Substitutions in an antibody Fv against a nucleotidyltransferase

The surface covered by this Fv was a patch of a nucleotidyltransferase made up of a helical face, an acidic loop and a second loop running into a strand. All structures here were computed, and each effect on binding came from a calculated assessment of the interface, with no experiment behind it.

Target sequence: MDEIGKIVSGFDYVSAAYVFGSYVHNDDFNDIDAALVISKELNPYTSFKFEMVVARELERRIKPRFEFDVKILNHSPIEFQYEVLKDGEAVFLRDRDHLCKLSLC

Starting Fv: VH: EVQLVESGGGLVQPGGSLRLSCAASGFTISDYALSWVRQAPGKGLEWVASINNKYRIIDYADSVKGRFTISADTSKNTAYLQMNSLRAEDTAVYYCARHKGGRLSLALWGQGTLVTVSS VL: DIQMTQSPSSLSASVGDRVTITCRASQDIDDRLAWYQQKPGKAPKLLIYSADILRSGVPSRFSGSGSGTDFTLTISSLQPEDFATYYCQQGEYAPLTFGQGTKVEIK

Predicted complex (target, then binder):
Amino acid sequence: MDEIGKIVSGFDYVSAAYVFGSYVHNDDFNDIDAALVISKELNPYTSFKFEMVVARELERRIKPRFEFDVKILNHSPIEFQYEVLKDGEAVFLRDRDHLCKLSLC
Amino acid sequence: EVQLVESGGGLVQPGGSLRLSCAASGFTISDYALSWVRQAPGKGLEWVASINNKYRIIDYADSVKGRFTISADTSKNTAYLQMNSLRAEDTAVYYCARHKGGRLSLALWGQGTLVTVSS
Amino acid sequence: DIQMTQSPSSLSASVGDRVTITCRASQDIDDRLAWYQQKPGKAPKLLIYSADILRSGVPSRFSGSGSGTDFTLTISSLQPEDFATYYCQQGEYAPLTFGQGTKVEIK
Repeated sequence: MDEIGKIVSGFDYVSAAYVFGSYVHNDDFNDIDAALVISKELNPYTSFKFEMVVARELERRIKPRFEFDVKILNHSPIEFQYEVLKDGEAVFLRDRDHLCKLSLC
Repeated sequence: EVQLVESGGGLVQPGGSLRLSCAASGFTISDYALSWVRQAPGKGLEWVASINNKYRIIDYADSVKGRFTISADTSKNTAYLQMNSLRAEDTAVYYCARHKGGRLSLALWGQGTLVTVSS
Repeated sequence: DIQMTQSPSSLSASVGDRVTITCRASQDIDDRLAWYQQKPGKAPKLLIYSADILRSGVPSRFSGSGSGTDFTLTISSLQPEDFATYYCQQGEYAPLTFGQGTKVEIK
């Protein structure tokens, strides 16, 4: 948990990060789901690339090895945003006002 | 229960058309990438096409470009493979598979549907 | 396109044997390799992803190793239910590519 936050803090556009656990949103219950709130608008392709870059950095540095399923929360469906904020654990908060970047704000 | 169910396979003549369906249950297809993977009788696995609904990314294998079209209907939670100008070498079991997260590995597979292209 | 070469194409083994299957990528794919098991008449089943991470529910006798271009699937003590065809698949670059498969048969 603490190591995840330290790694994610190295990405300047990440305003917050959450870890959440549900095998319904995960292809393997040992995988770690992470949600990012970002401060910059990205198009769909660059969003995909950013999610993969963050996931690879987490997988490279975190021991024991886990696969990370990283999703940008900003334009995700409202139900998903609510679930993550309700049941997830914040592992990094750069700014408490990050919620105003989400559809729930 | 999370599953994928393919349908629409059958016998078709060369040059014909067929539309395969991949119905998803237990998850929303708009959140995942899906692929069609085929296996000719007694042969290995060959990727055919992928769709990532969330990021609007579509890719095809060179062997099917211009003949096959992958699509999705999120209101029916179903993906499709429209196959035109079919050839004998397209004969295979066609699997629908869900990608693991945003990765290229395939965590969830359907049971497959047989397409036979023969005179 | 990245070619995936498995070795051997087939092997015969007895229950309890240690079995090793190799997979070589034509260029560096980091650790983005998956292993699948397929039994006759069934869809493939994902065993291992990211080269060495065992999927939940897969027996601990299965293990994966390697990075870059050379990868190995090991079954430490072969069981009757492990007679199947095994495929590797690279997951770094489009298009998705699979190895040609390794058939593991009873001796």

Numbering runs sequentially along each chain, without an antibody scheme. Binder residues are marked VH or VL, and unmarked residues belong to the target.

The first trial, VH R56V + VL R32N, ranked worse than the starting design. VH Arg56 had no stable contact, while VL Arg32 formed a salt bridge with Glu59 and sat near the like charges of Arg56 and Arg65. Asparagine would remove attraction and repulsion together, but the variant could not be placed reliably, so the cause stayed open.

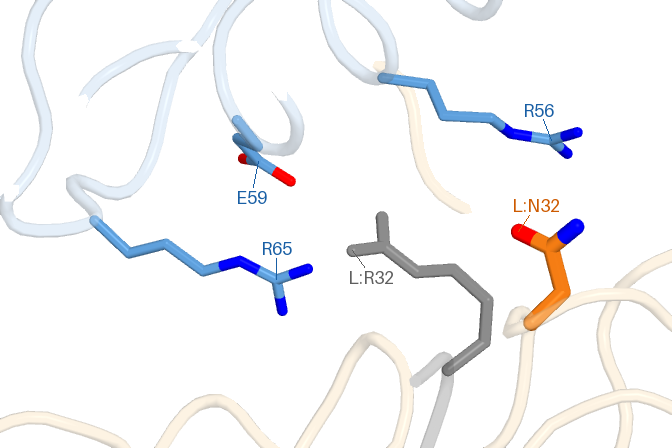
VL R32N near Arg56, Glu59 and Arg65, with the old side chain gray, the new one orange and target residues blue. In every panel, a dashed line is a polar contact in that particular model; some don't hold up in repeat predictions, and the text doesn't count them.

VL S50E + L54Y was less likely to bind, by the model. VL Ser50 had hydrogen bonded to Glu67 and, through its backbone, to Arg65, whereas VL Leu54 only grazed Asp28. No dependable pose emerged, though a new carboxylate beside Glu67 was a plausible liability.

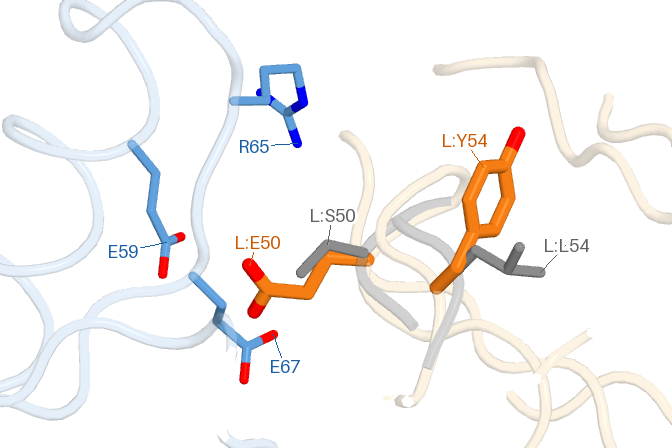
VL S50E + L54Y laid onto the earlier pose, with Glu59, Arg65 and Glu67.

With VH Y55E + G102E, the design ranked worse. VH Tyr55 had rested against Pro44, Ser47, Phe48 and Glu51, hydrogen bonding to the last, and VH Gly102 lay at the edge of Phe48 and Met52. The new geometry was uncertain, but two acids probably suited this largely nonpolar face poorly, especially near Glu51.

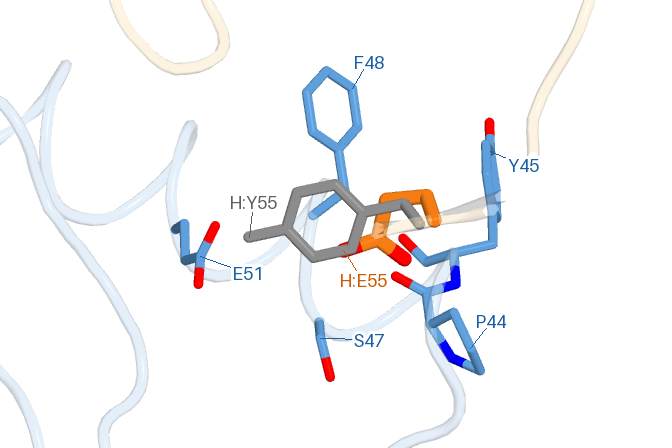
VH Y55E laid onto the earlier pose, with Pro44, Tyr45, Ser47, Phe48 and Glu51.

VL L54I ranked about the same and was not kept. Leucine had skimmed Asp28, and isoleucine skimmed Asp28 and Asn30, as expected for a conservative swap at the rim.

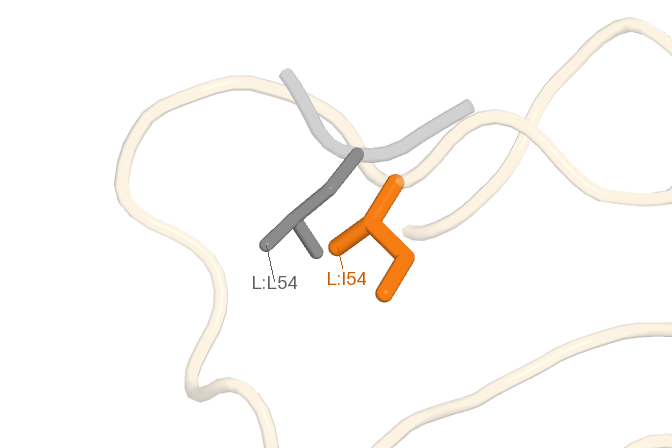
VL L54I, with no target residue near enough to draw.

VH K100L ranked far worse. The lysine in CDR-H3 had packed against Asp27 and formed salt bridges with Asp31 and Glu67. Leucine offers those acids no countercharge, and the model no longer settled on a pose. Since this substitution came alone, it was good evidence that the lysine mattered.

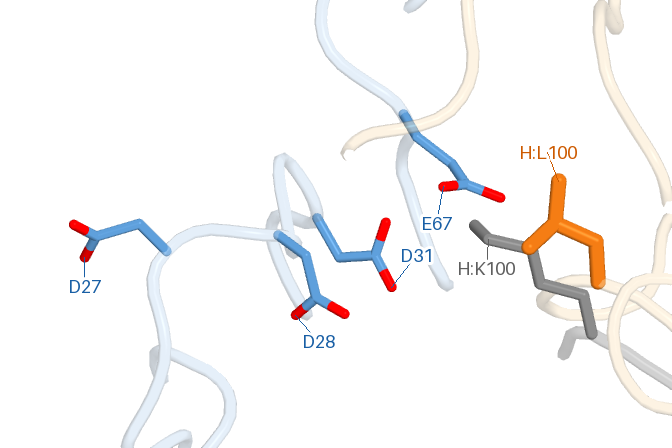
VH K100L among Asp27, Asp28, Asp31 and Glu67.

The pair VH Y32V + K100L also ranked worse than the start. VH Tyr32 had only brushed Val24 and His25. Placement was again unreliable, and losing the lysine's salt bridges was probably explanation enough.

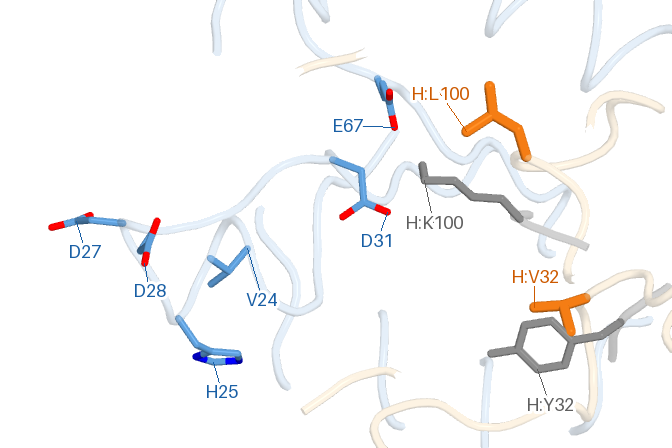
VH Y32V + K100L with Val24, His25, Asp27, Asp28, Asp31 and Glu67.

By the model, VL D31S + I53V made binding less likely. VL Asp31 had been salt bridged to Arg65, and VL Ile53 had packed against Phe66 and Glu67. One substitution removed a charge and the other shortened a nonpolar side chain, and without a trustworthy pose neither could be singled out.

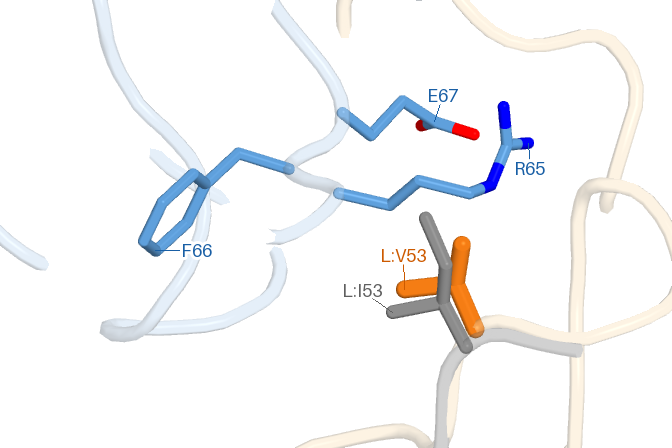
VL I53V laid onto the earlier pose, beside Arg65, Phe66 and Glu67.

VH R56H + G102T ranked worse. Neither original residue made substantial contact, and the variant's position was unresolved, so the contacts did not explain the result.

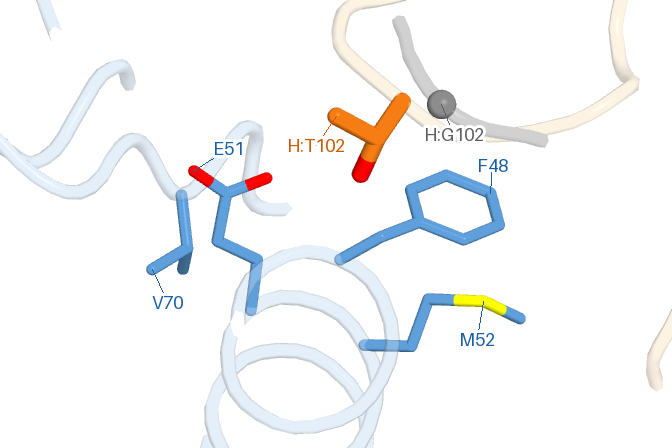
VH G102T near Phe48, Glu51, Met52 and Val70.

VH R56E + VL D31G ranked better and became the current lead. VH Glu56 packed against Pro44, where arginine had found no steady partner, while VL Gly31 gave up the salt bridge to Arg65. Elsewhere, VH Ile57 gained packing on Tyr45 and Phe48, and VH Arg103 on Met52. Closer seating on the helical face may have outweighed the lost ion pair, though neither substitution could be credited alone.

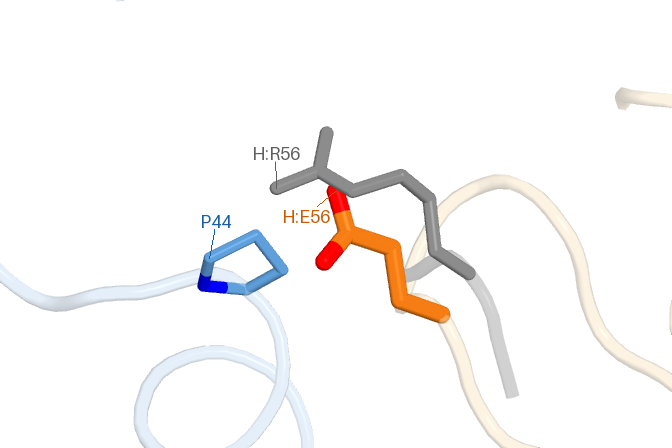
VH R56E beside Pro44.

Against that lead, VH H99Y ranked far worse. The histidine had hardly reached Asp27, so lost contacts did not account for the drop. The variant had no reliable pose; perhaps the larger ring disturbed the loop carrying VH Lys100.

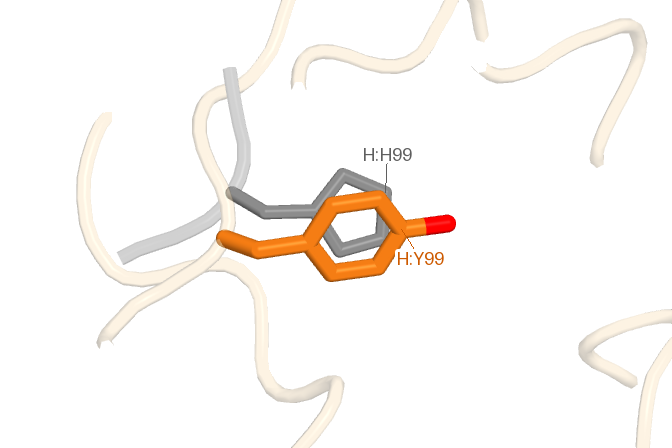
VH H99Y, with no target residue within drawing range.

VH R103T + VL I53Y was far less likely to bind, by the model. VH Arg103 had formed salt bridges with Glu59 and Glu67, hydrogen bonded to the Phe68 backbone and packed against Met52 and Glu67. Threonine has neither the reach nor the charge for that. Tyrosine might also have crowded Arg65 and Phe66, where VL Ile53 now sat, but the complex was too uncertain to tell.

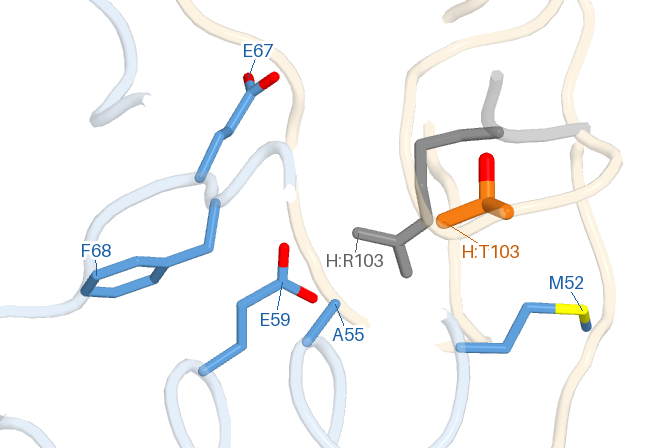
VH R103T with Met52, Ala55, Glu59, Glu67 and Phe68.

VH G102F + VL I53L ranked better, and both were carried forward. VH Phe102 only grazed Phe48, as glycine had, and VL Leu53 kept the packing on Arg65 and Phe66. VH Tyr55 even lost its contact with Pro44. The contacts left this gain unexplained, although a subtly better nonpolar fit was possible.

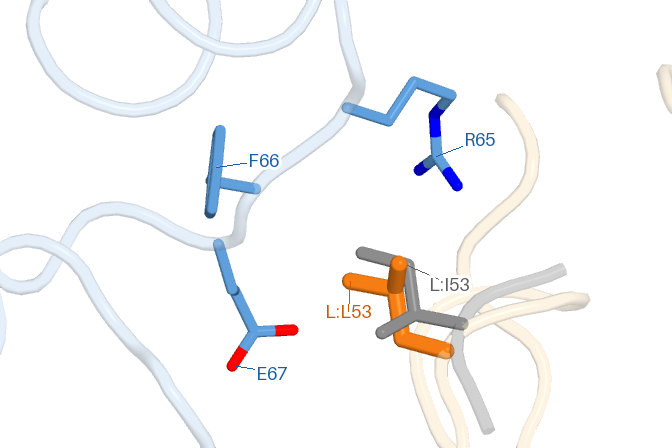
VL I53L against Arg65, Phe66 and Glu67.

Next, VH K54V + VL L53V ranked far worse than the current lead. VL Val53 barely reached Arg65 and no longer packed on Phe66. VH Val54 lost the lysine's faint touch on Pro44, and nearby VH Glu56 and VH Ile57 came away from Pro44 and Tyr45, respectively. Valine at VL 53 had now appeared in two losing pairs, suggesting it was too short, though it was never tested alone.

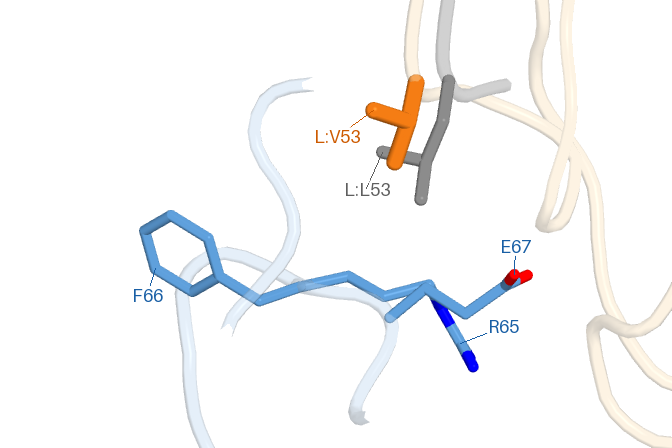
VL L53V beside Arg65, Phe66 and Glu67.

For VH I57F + VL S50R, the model made binding far less likely. VL Arg50 packed against Glu59 and Glu67 and hydrogen bonded to the backbones of Glu59 and Phe66. It kept serine's backbone bond to Arg65, but lost the bond to Glu67 and brought positive charge close to Arg65. Meanwhile VH Phe57 lost isoleucine's hold on Tyr45 and Phe48, VH Tyr55 its packing on Glu51, and VH Glu56 its packing on Pro44. The new polar contacts apparently could not make up for loosening CDR-H2.

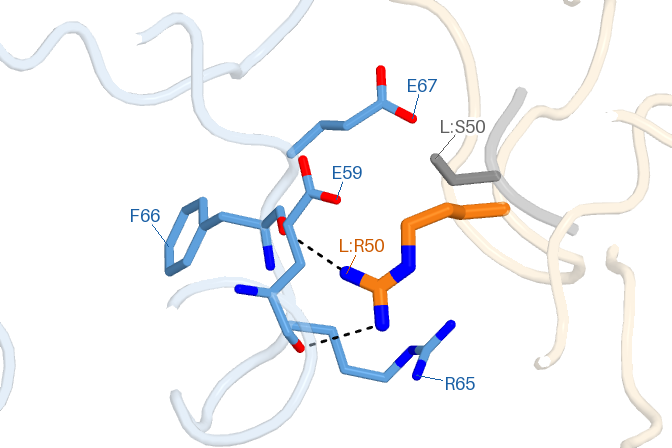
VL S50R among Glu59, Arg65, Phe66 and Glu67.

VH N52D + VL Y49W ranked far worse. VH Asn52 had been at the margin of Phe48, and the framework residue VL Tyr49 had packed against Phe29 and Glu67. The model could not dock this variant with confidence. A bulkier ring in that space, or an acid near Phe48, could have been responsible.

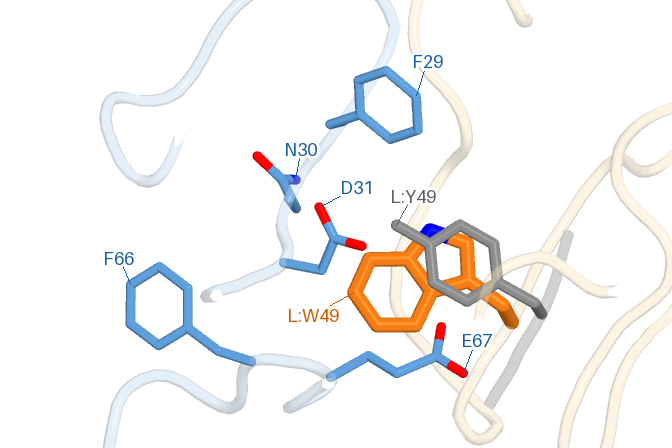
VL Y49W with Phe29, Asn30, Asp31, Phe66 and Glu67.

The ranking was also far worse for VL Y49P + S50D, which yielded no clear pose. Proline removed the ring that lay against Phe29 and may have distorted the backbone entering CDR-L2. Aspartate, like the earlier glutamate, put an acid where serine had hydrogen bonded to Glu67.

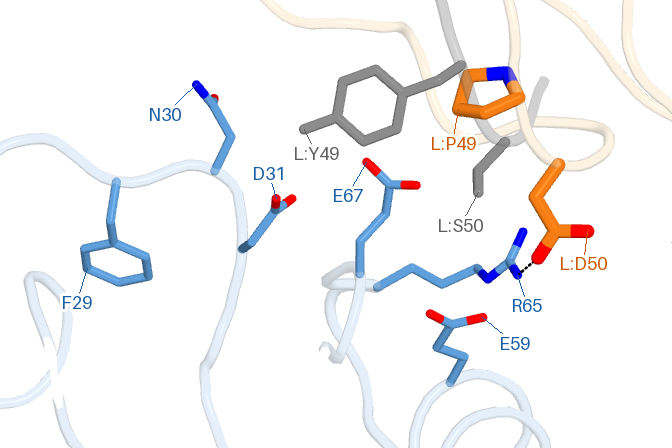
VL Y49P + S50D with Phe29, Asn30, Asp31, Glu59, Arg65 and Glu67.

VH G101K was more likely to bind, by the model, and was kept. Glycine had no steady contact in the current lead, and lysine just reached Asp69 without forming a salt bridge. VL Tyr93 gained packing on Phe48 and Lys49, while VL Arg32 lost its salt bridge to Glu59. The benefit may have come from added positive charge near an acidic surface, or from a shift in seating.

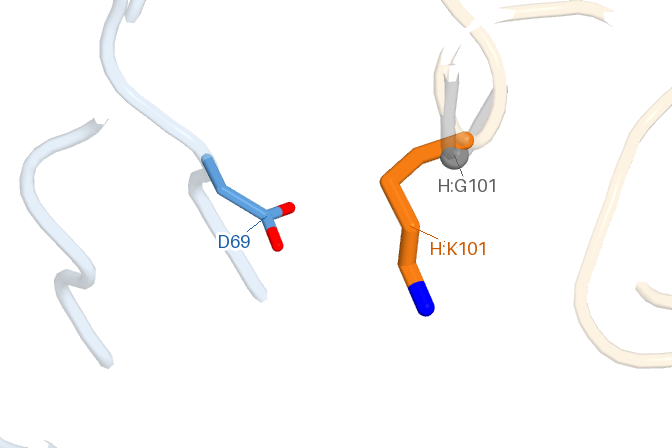
VH G101K near Asp69.

That design was the best overall, combining VH R56E + G101K + G102F with VL D31G + I53L. It ranked far better than the start, although its predicted interface was only moderately confident.

Final Fv: VH: EVQLVESGGGLVQPGGSLRLSCAASGFTISDYALSWVRQAPGKGLEWVASINNKYEIIDYADSVKGRFTISADTSKNTAYLQMNSLRAEDTAVYYCARHKKFRLSLALWGQGTLVTVSS VL: DIQMTQSPSSLSASVGDRVTITCRASQDIDGRLAWYQQKPGKAPKLLIYSADLLRSGVPSRFSGSGSGTDFTLTISSLQPEDFATYYCQQGEYAPLTFGQGTKVEIK

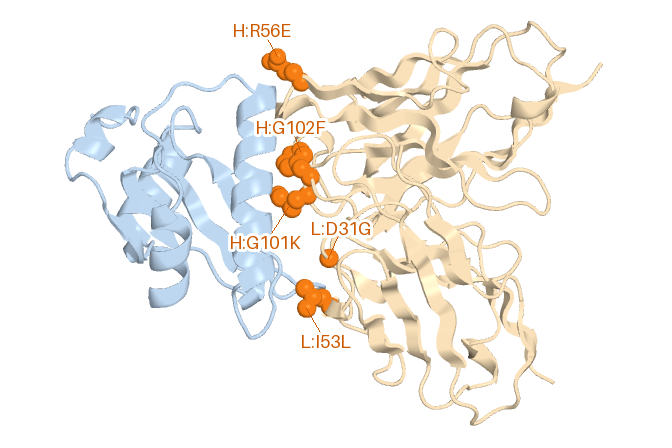
The final complex, with the target pale blue, the binder pale orange and side chains differing from the start as orange spheres.

The predictions favored a basic CDR-H3 facing the target's acids: VH Lys100 for Asp31 and Glu67, VH Arg103 for Glu59 and Glu67, and VH Lys101 near Asp69. On the helical face around Phe48, they favored packing from aromatic VH Tyr55 and VL Tyr93 and aliphatic VH Ile57, with VH Glu56 against Pro44. Along the loops, the best design used VL Tyr49 on Phe29, small polar VL Ser50 at Glu67 and VL Leu53 on Arg65 and Phe66, while VL Asp52 paired with Arg65 and VL Arg55 with Asp28.

The clearest things to avoid, by the model, were leucine at VH 100 and tyrosine at VH 99. Paired substitutions also argued, less directly, against a charge at VL 50, valine at VL 53, and replacing VL Tyr49, VH Tyr55, VH Ile57 or VH Arg103.